The surface we are covering belongs to an SCP2 domain-containing protein from a Hadesarchaea archaeon. It is formed mainly by a helix near the start of the chain and a helical stretch near its end, with hydrophobic side chains lying among charged and polar ones. Our binder is a helical minibinder of 70 residues.

Here is the target: MPGVESELFLAGMRSFVNVLLSNVEADPQFQEKTRGKDFSLCNVIRVPPSFREKGIEDAYLRLRLSEGKVEAEVATSLPQADVVLEGDWETWKRVISGQEELSNAVVEGKIQVTQGAEKMDFEIISLVANAMMRSTVPLDVFKLIEPS

And here is the starting design: SKEIAREAIDRVVEFYGEGLESSVVRRIVAEAREVVEGGDEAARKALRKSKTPREQSAFMTVVNIVKAAQ

Structure prediction before any mutation:
């Protein structure tokens, strides 16, 4: 049953996605390079056992480029996406904070391309990764959930 | 549920109140509740208005808790 920690986790993830969306909407290079593209990406964040003990489940962060628009959402089950990247909570934190390159995490198997490897658009995925690194302010809220 | 959302907001207020004055946190929470009624565009405009990064985090977290409870 979802409780307060689950609600805080989802609110934090949604806040991260909202800031990410705001940042890409305000980025003229992102807008120029993605104009006319039709592409969707889902990042699957596998939560550790300590989160599951608190009723927290895996998060599914989806970004979609369509008809000149960028949409982003948090889901509780795997949505449809062209490319799916899956990794654990700690790996995603290192990638998002710039402590580890996404490409290295994929090569080392820490982040797995579980769907759509043939549809990878490395330019767009790199643009999204860079935007994620600029969107980390809401991550402070996760201190309410993580062990210190 | 509304009870879970209230408890979640209380935890956010307590957490951010250690780094912000409690009156500032309460105004941010009140603003967040108000802008949910005005829709996503209102929340986006409010997020960009005169907020430090920590205030933005508190604001968006409360907005998303309230939205999830509707």
């Amino acid at each position: 049953m979802p409780g307060v920690e689950s609600e805080l986790f989802l609110a934090g993830m949604r806040s991260f996605v909202n800031v990410l969306l705001s940042n890409v909407e305000a980025d003229p290079q992102f807008q120029e390079k993605t104009r006319g593209k039709d592409f969707s990406l889902c990042n699957v964040i596998r939560v550790p056992p300590s989160f599951r003990e608190k009723g927290i489940e895996d998060a599914y962060l989806r970004l979609r480029l369509s008809e000149g628009k960028v949409e982003a959402e948090v889901a509780t089950s795997l949505p449809q996406a062209d490319v799916v990247l899956e990794g654990d909570w700690e790996t995603w934190k290192r990638v998002i904070s710039g402590q580890e390159e996404l490409s290295n995490a994929v090569v080392e198997g820490k982040i797995q391309v579980t769907q759509g490897a043939e549809k990878m658009d490395f330019e767009i995925i790199s643009l999204v990764a860079n935007a994620m690194m600029r969107s980390t302010v809401p991550l402070d809220v996760f201190k309410l959930i993580e062990p210190s | 549920s509304k009870e879970i959302a209230r408890e979640a907001i209380d935890r956010v207020v307590e957490f951010y109140g250690e780094g912000l004055e409690s009156s500032v946190v309460r105004r941010i929470v009140a603003e967040a509740r108000e802008v949910v009624e005005g829709g996503d565009e209102a929340a986006r405009k409010a997020l960009r208005k005169s907020k430090t990064p920590r205030e933005q985090s508190a604001f968006m977290t409360v907005v998303n808790i309230v939205k999830a409870a509707q």

Every structure you meet here is computed, and every effect on binding is a prediction rather than a measurement.

At the outset, the binder's first helix lies against target Val4 and Leu8 and reaches across to target Leu144. Its fourth helix runs past target Ala11, Ser15 and Val137. Each trial mutates the best design so far, which we call the parent. Residues belong to the binder unless I assign them to the target.

We begin with Val12Leu, which is predicted to leave binding about unchanged. In the first helix, valine only grazes target Leu8 and Leu144, while the longer leucine packs against target Leu8. But Arg11 loses its own contact there, and Asn64 its hydrogen bond to target Asn18, so gains and losses may cancel. We keep valine.

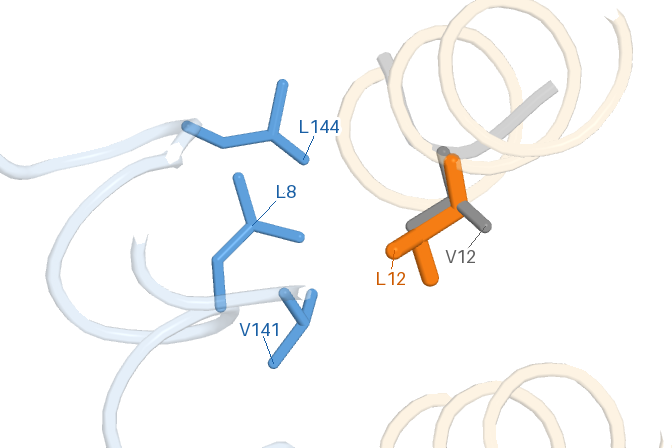
Val12Leu near target Leu8, Val141 and Leu144, with the old side chain in gray, the new one in orange and target residues in blue. In every panel, a dashed line is a polar contact in that particular model; some don't hold up in repeat predictions, and the text doesn't count them.

Thr61Val, in the fourth helix, is predicted to strengthen binding. The backbone hydrogen bond to target Ser15 survives, and valine adds packing against target Val141. Replacing a hydroxyl with a methyl barely alters the shape, and probably suits that hydrophobic neighbor better. This becomes the parent.

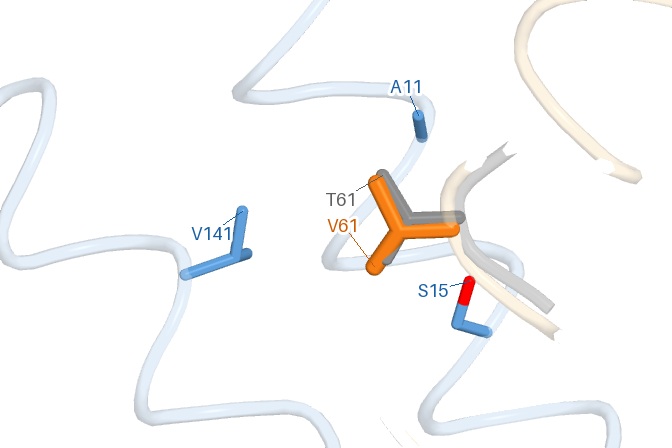
Thr61Val with target Ala11, Ser15 and Val141.

Arg44Glu + Leu47Val + Ile65Arg is predicted to weaken binding greatly, and the binder can no longer be placed reliably. In the parent's third helix, Arg44 forms a salt bridge with target Glu25 and Leu47 brushes target Val19, while Ile65 lies near target Leu8 and Ala11. Facing one acid with another could hurt, as could putting a charge beside hydrophobic residues, but we cannot separate the causes.

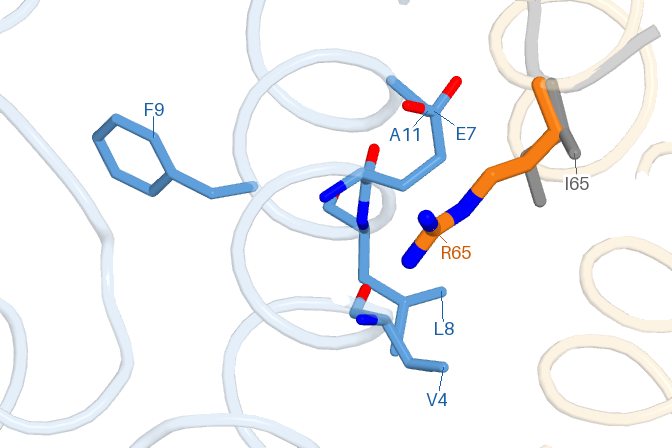
Ile65Arg, with the variant laid onto the parent's pose, near target Glu7, Leu8 and Ala11.

With Ala68Ser, predicted binding hardly moves. Alanine, near the end of the fourth helix, just reaches target Glu7 and Arg14, and serine makes a hydrogen bond to that glutamate. Such a bond at the rim may offer little over bonding to water. The parent stands.

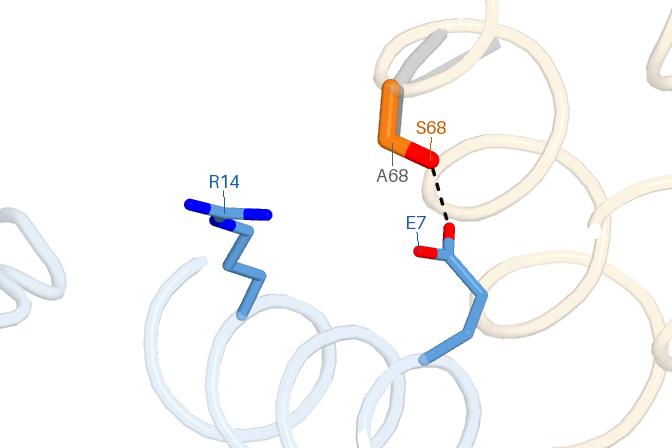
Ala68Ser with target Glu7 and Arg14.

Ala8Met is predicted to weaken binding sharply. Alanine packs against target Leu8, and methionine touches target Glu7 as well. Around it, however, Ile4 loses target Gly3 and Glu7, and Arg11 loses its salt bridge to target Glu5. The likely reading is that the first helix sits too close here to accept a long side chain.

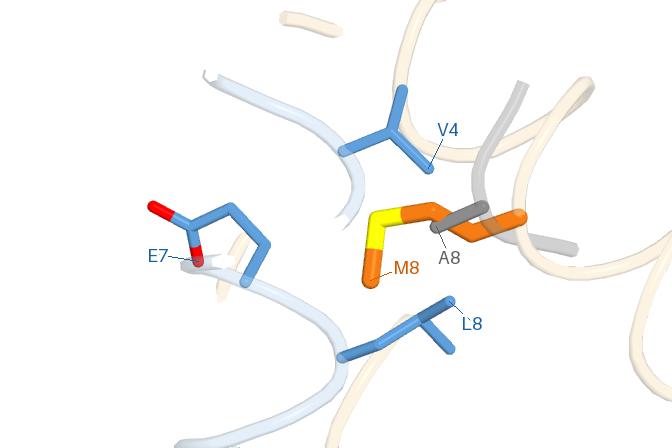
Ala8Met with target Val4, Glu7 and Leu8.

For Ile4Leu + Arg11Ile + Ala68Gly, the prediction is essentially no change in binding. Leu4 keeps target Gly3 and Glu7 but lets go of target Val4. Ile11 trades the salt bridge for packing on target Leu144, and Gly68 makes no lasting contact. These positions seem tolerant, though opposing effects could be hidden. None of the mutations is kept.

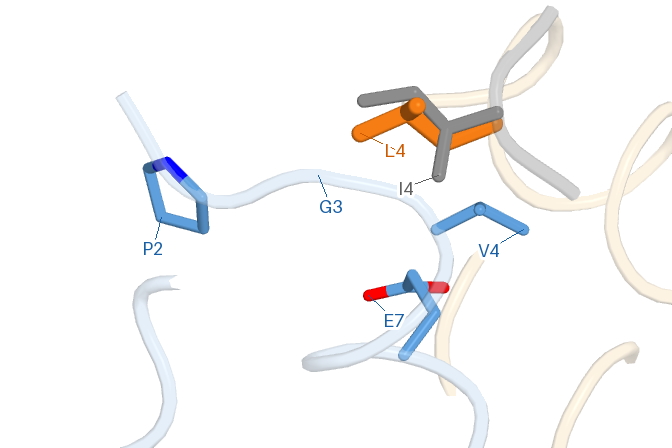
Ile4Leu with target Pro2, Gly3, Val4 and Glu7.

Now Val12Leu returns, on the parent carrying Val61, and is predicted to strengthen binding. Again leucine turns a glancing contact with target Leu8 into real packing. This time Phe15 also gains target Val141, and Ile65 gains target Leu8. The backgrounds differ only at position 61, which suggests that the two hydrophobic side chains cooperate. We carry Leu12 forward.

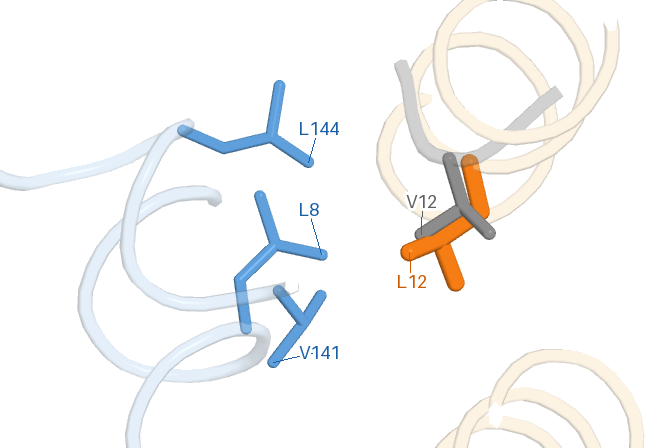
Val12Leu in the Val61 background, with target Leu8, Val141 and Leu144.

Tyr16Arg is predicted to weaken binding severely. The tyrosine, in the first helix, only skims target Val141. Arginine finds no stable partner, and the binder adopts a different pose. So light a contact does not explain the loss, though the ring may help hold the binder's own helices in place.

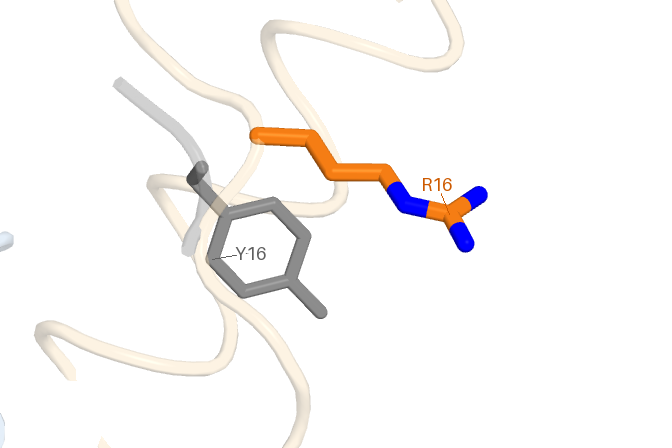
Tyr16Arg, with the old binder laid onto the new pose and no target residue close enough to be drawn.

Next door, Phe15Leu is predicted to weaken binding by a wide margin. Phenylalanine spreads across target Asp140, Val141, Lys143 and Leu144, while leucine holds only the aspartate and the leucine. Leu12 picks up target Val141 and Arg54 forms a salt bridge with target Asp140, without making up the difference. The patch seems to need the breadth of the ring.

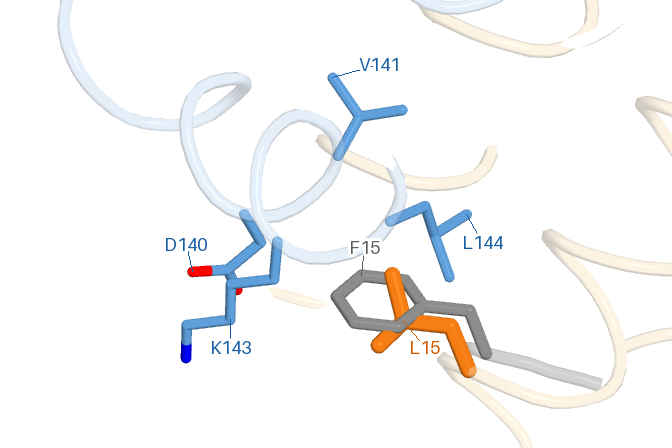
Phe15Leu with target Asp140, Val141, Lys143 and Leu144.

Ser57Thr, in the fourth helix, is predicted to weaken binding greatly. Serine packs against target Val137, and threonine's extra methyl adds target Pro138. Other contacts shift, with Phe15 losing target Val141, Pro53 losing target Val137 and Ile65 losing target Leu8. A branched side chain may act as a wedge in this tight spot.

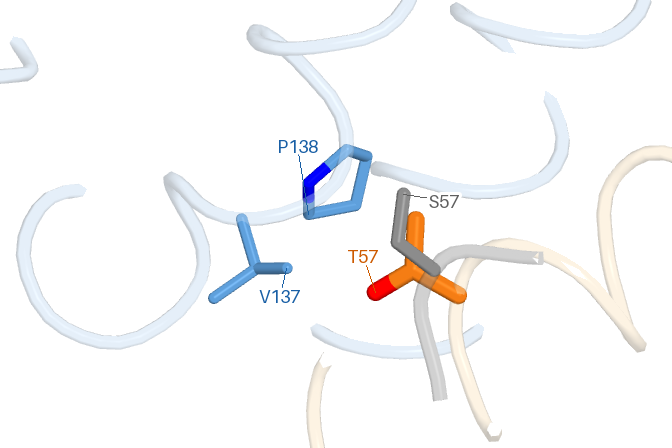
Ser57Thr with target Val137 and Pro138.

Together, Glu7Arg + Val61Ile + Ala68Ser are predicted to weaken binding. Arg7 packs on target Val4 as the glutamate does, Ile61 keeps valine's partners, and Ser68 bonds to target Glu7. Meanwhile Ile65 slips off target Leu8. The serine is neutral alone in an earlier parent, so suspicion falls on the charge reversal or the added bulk, but neither is isolated.

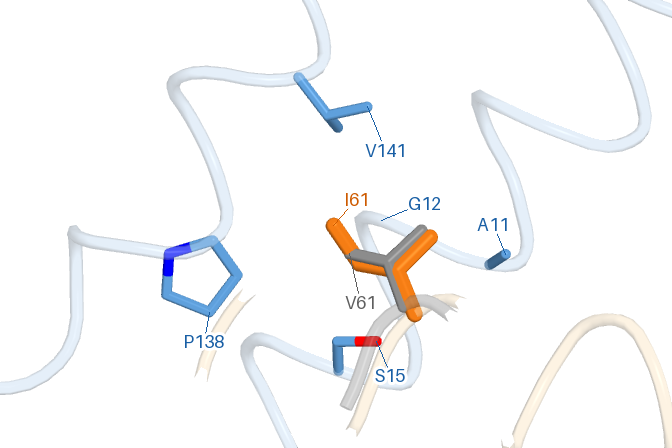
Val61Ile with target Ala11, Gly12, Ser15, Pro138 and Val141.

A large weakening of binding is predicted for Pro53Ile. Proline packs against target Val137, which isoleucine scarcely reaches. Farther along the same helix, Met60 loses target Asn18 and Ile65 loses target Leu8. Proline's rigid ring may set up the beginning of this helix in a way that isoleucine cannot.

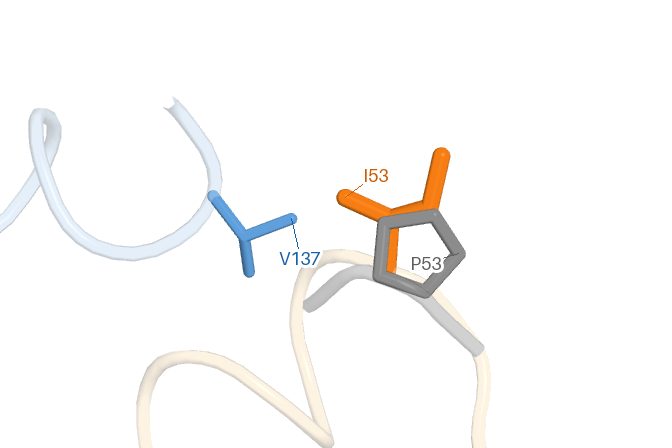
Pro53Ile with target Val137.

Arg44Tyr + Ala46Arg + Ala68Ser is predicted to strengthen binding. Tyr44 gives up the salt bridge to target Glu25 and lightly touches target Asn18. Position 46 stays clear of the target before and after, and Ser68 again bonds to target Glu7. Met60 moves from target Asn18 to target Val19, while Phe15 loses target Val141 and Ile65 loses target Leu8. These contacts do not readily explain the gain, and no single mutation can claim it. All three enter the parent.

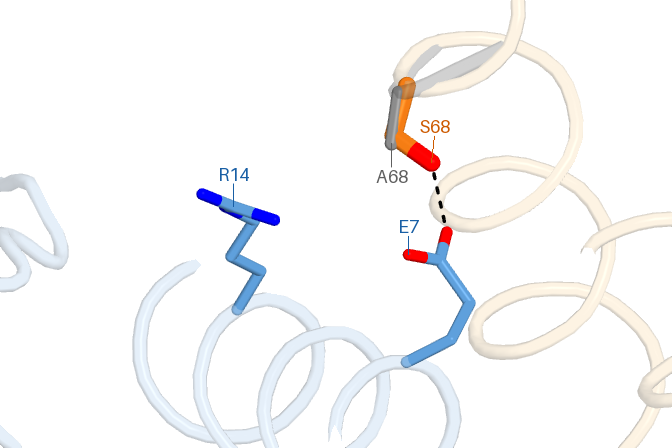
Ala68Ser, from the combined variant, with target Glu7 and Arg14.

On this parent, Phe15Asn is predicted to weaken binding sharply. The small polar amide keeps target Leu144 but loses target Asp140 and Lys143. The hydrogen bonds from Arg48 to target Ser22 and from Asn64 to target Asn18 also disappear, suggesting that the ring helps seat the whole binder.

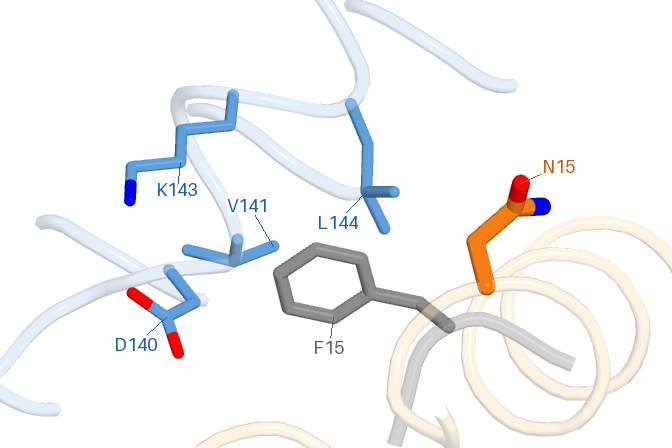
Phe15Asn with target Asp140, Val141, Lys143 and Leu144.

Phe15Val is also predicted to weaken binding greatly. Valine, too, retains only target Leu144, and Arg48 again loses its bond. Since leucine and valine are both hydrophobic, greasiness alone appears insufficient here without the size and flat face of phenylalanine.

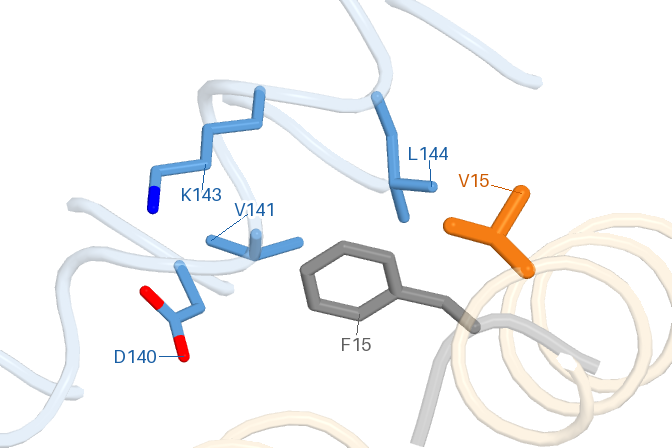
Phe15Val with target Asp140, Val141, Lys143 and Leu144.

Leu12Asn + Phe15Gln + Ile65Leu is predicted to weaken binding drastically, leaving no trustworthy model of the complex. Polar amides replace the side chains that cover target Leu8 and Leu144, and leucine reshapes the one resting on target Glu7 and Ala11. Losing the ring could be enough, so we learn little about the other mutations individually.

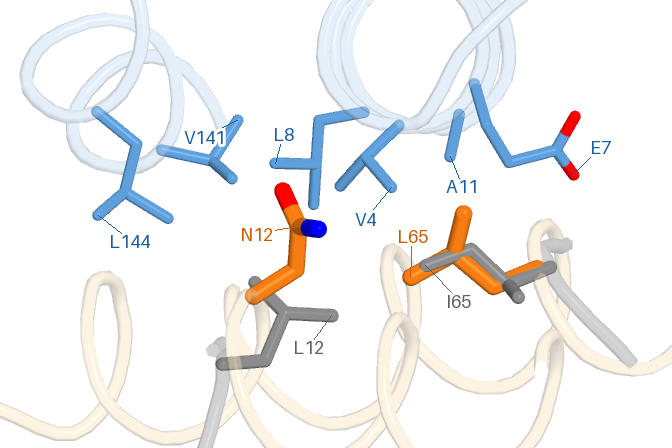
Ile65Leu and Leu12Asn, with the variant laid onto the parent's pose, near target Glu7, Leu8, Ala11, Val141 and Leu144.

For Leu12Ala, binding is predicted to weaken substantially. Alanine barely reaches target Leu8, Ser57 comes off target Val137, and Val61 comes off target Val141. Tyr16 gains hydrogen bonds to the backbone of target Pro138 and Val141, but these apparently cannot repay the missing hydrophobic bulk. Leucine stays.

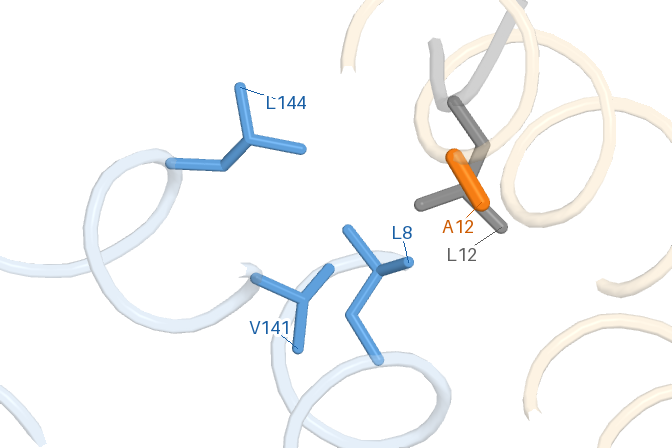
Leu12Ala with target Leu8, Val141 and Leu144.

The best design therefore carries Val12Leu + Arg44Tyr + Ala46Arg + Thr61Val + Ala68Ser. It is predicted to bind far more strongly than the starting design, and its interface is modelled with confidence.

Its sequence is: SKEIAREAIDRLVEFYGEGLESSVVRRIVAEAREVVEGGDEAAYKRLRKSKTPREQSAFMVVVNIVKSAQ

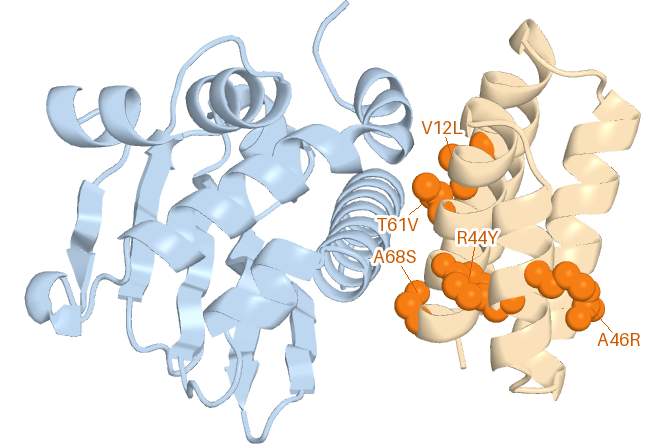
The final complex, with the target in pale blue, the binder in pale orange and side chains that differ from the start as orange spheres.

So what does this target want? The predictions favor a closely fitted hydrophobic center: the broad ring of Phe15 over target Asp140, Lys143 and Leu144, Leu12 against target Leu8, and Val61 against target Val141. They favor small residues where the helices come close, namely Ala8 and Ser57, and they favor keeping Pro53 and Tyr16.

Around that center, the model has Asn64 bonding to target Ser15 and Asn18, Arg48 to target Ser22, and Arg54 to target Asp140, though none is tested alone. Positions 4, 11 and 68 look more forgiving, and the salt bridge from position 44 appears dispensable.

The predictions argue against shrinking positions 12 and 15 or making them polar, against enlarging positions 8 and 57, and against accepting a new contact at the price of the packing around it.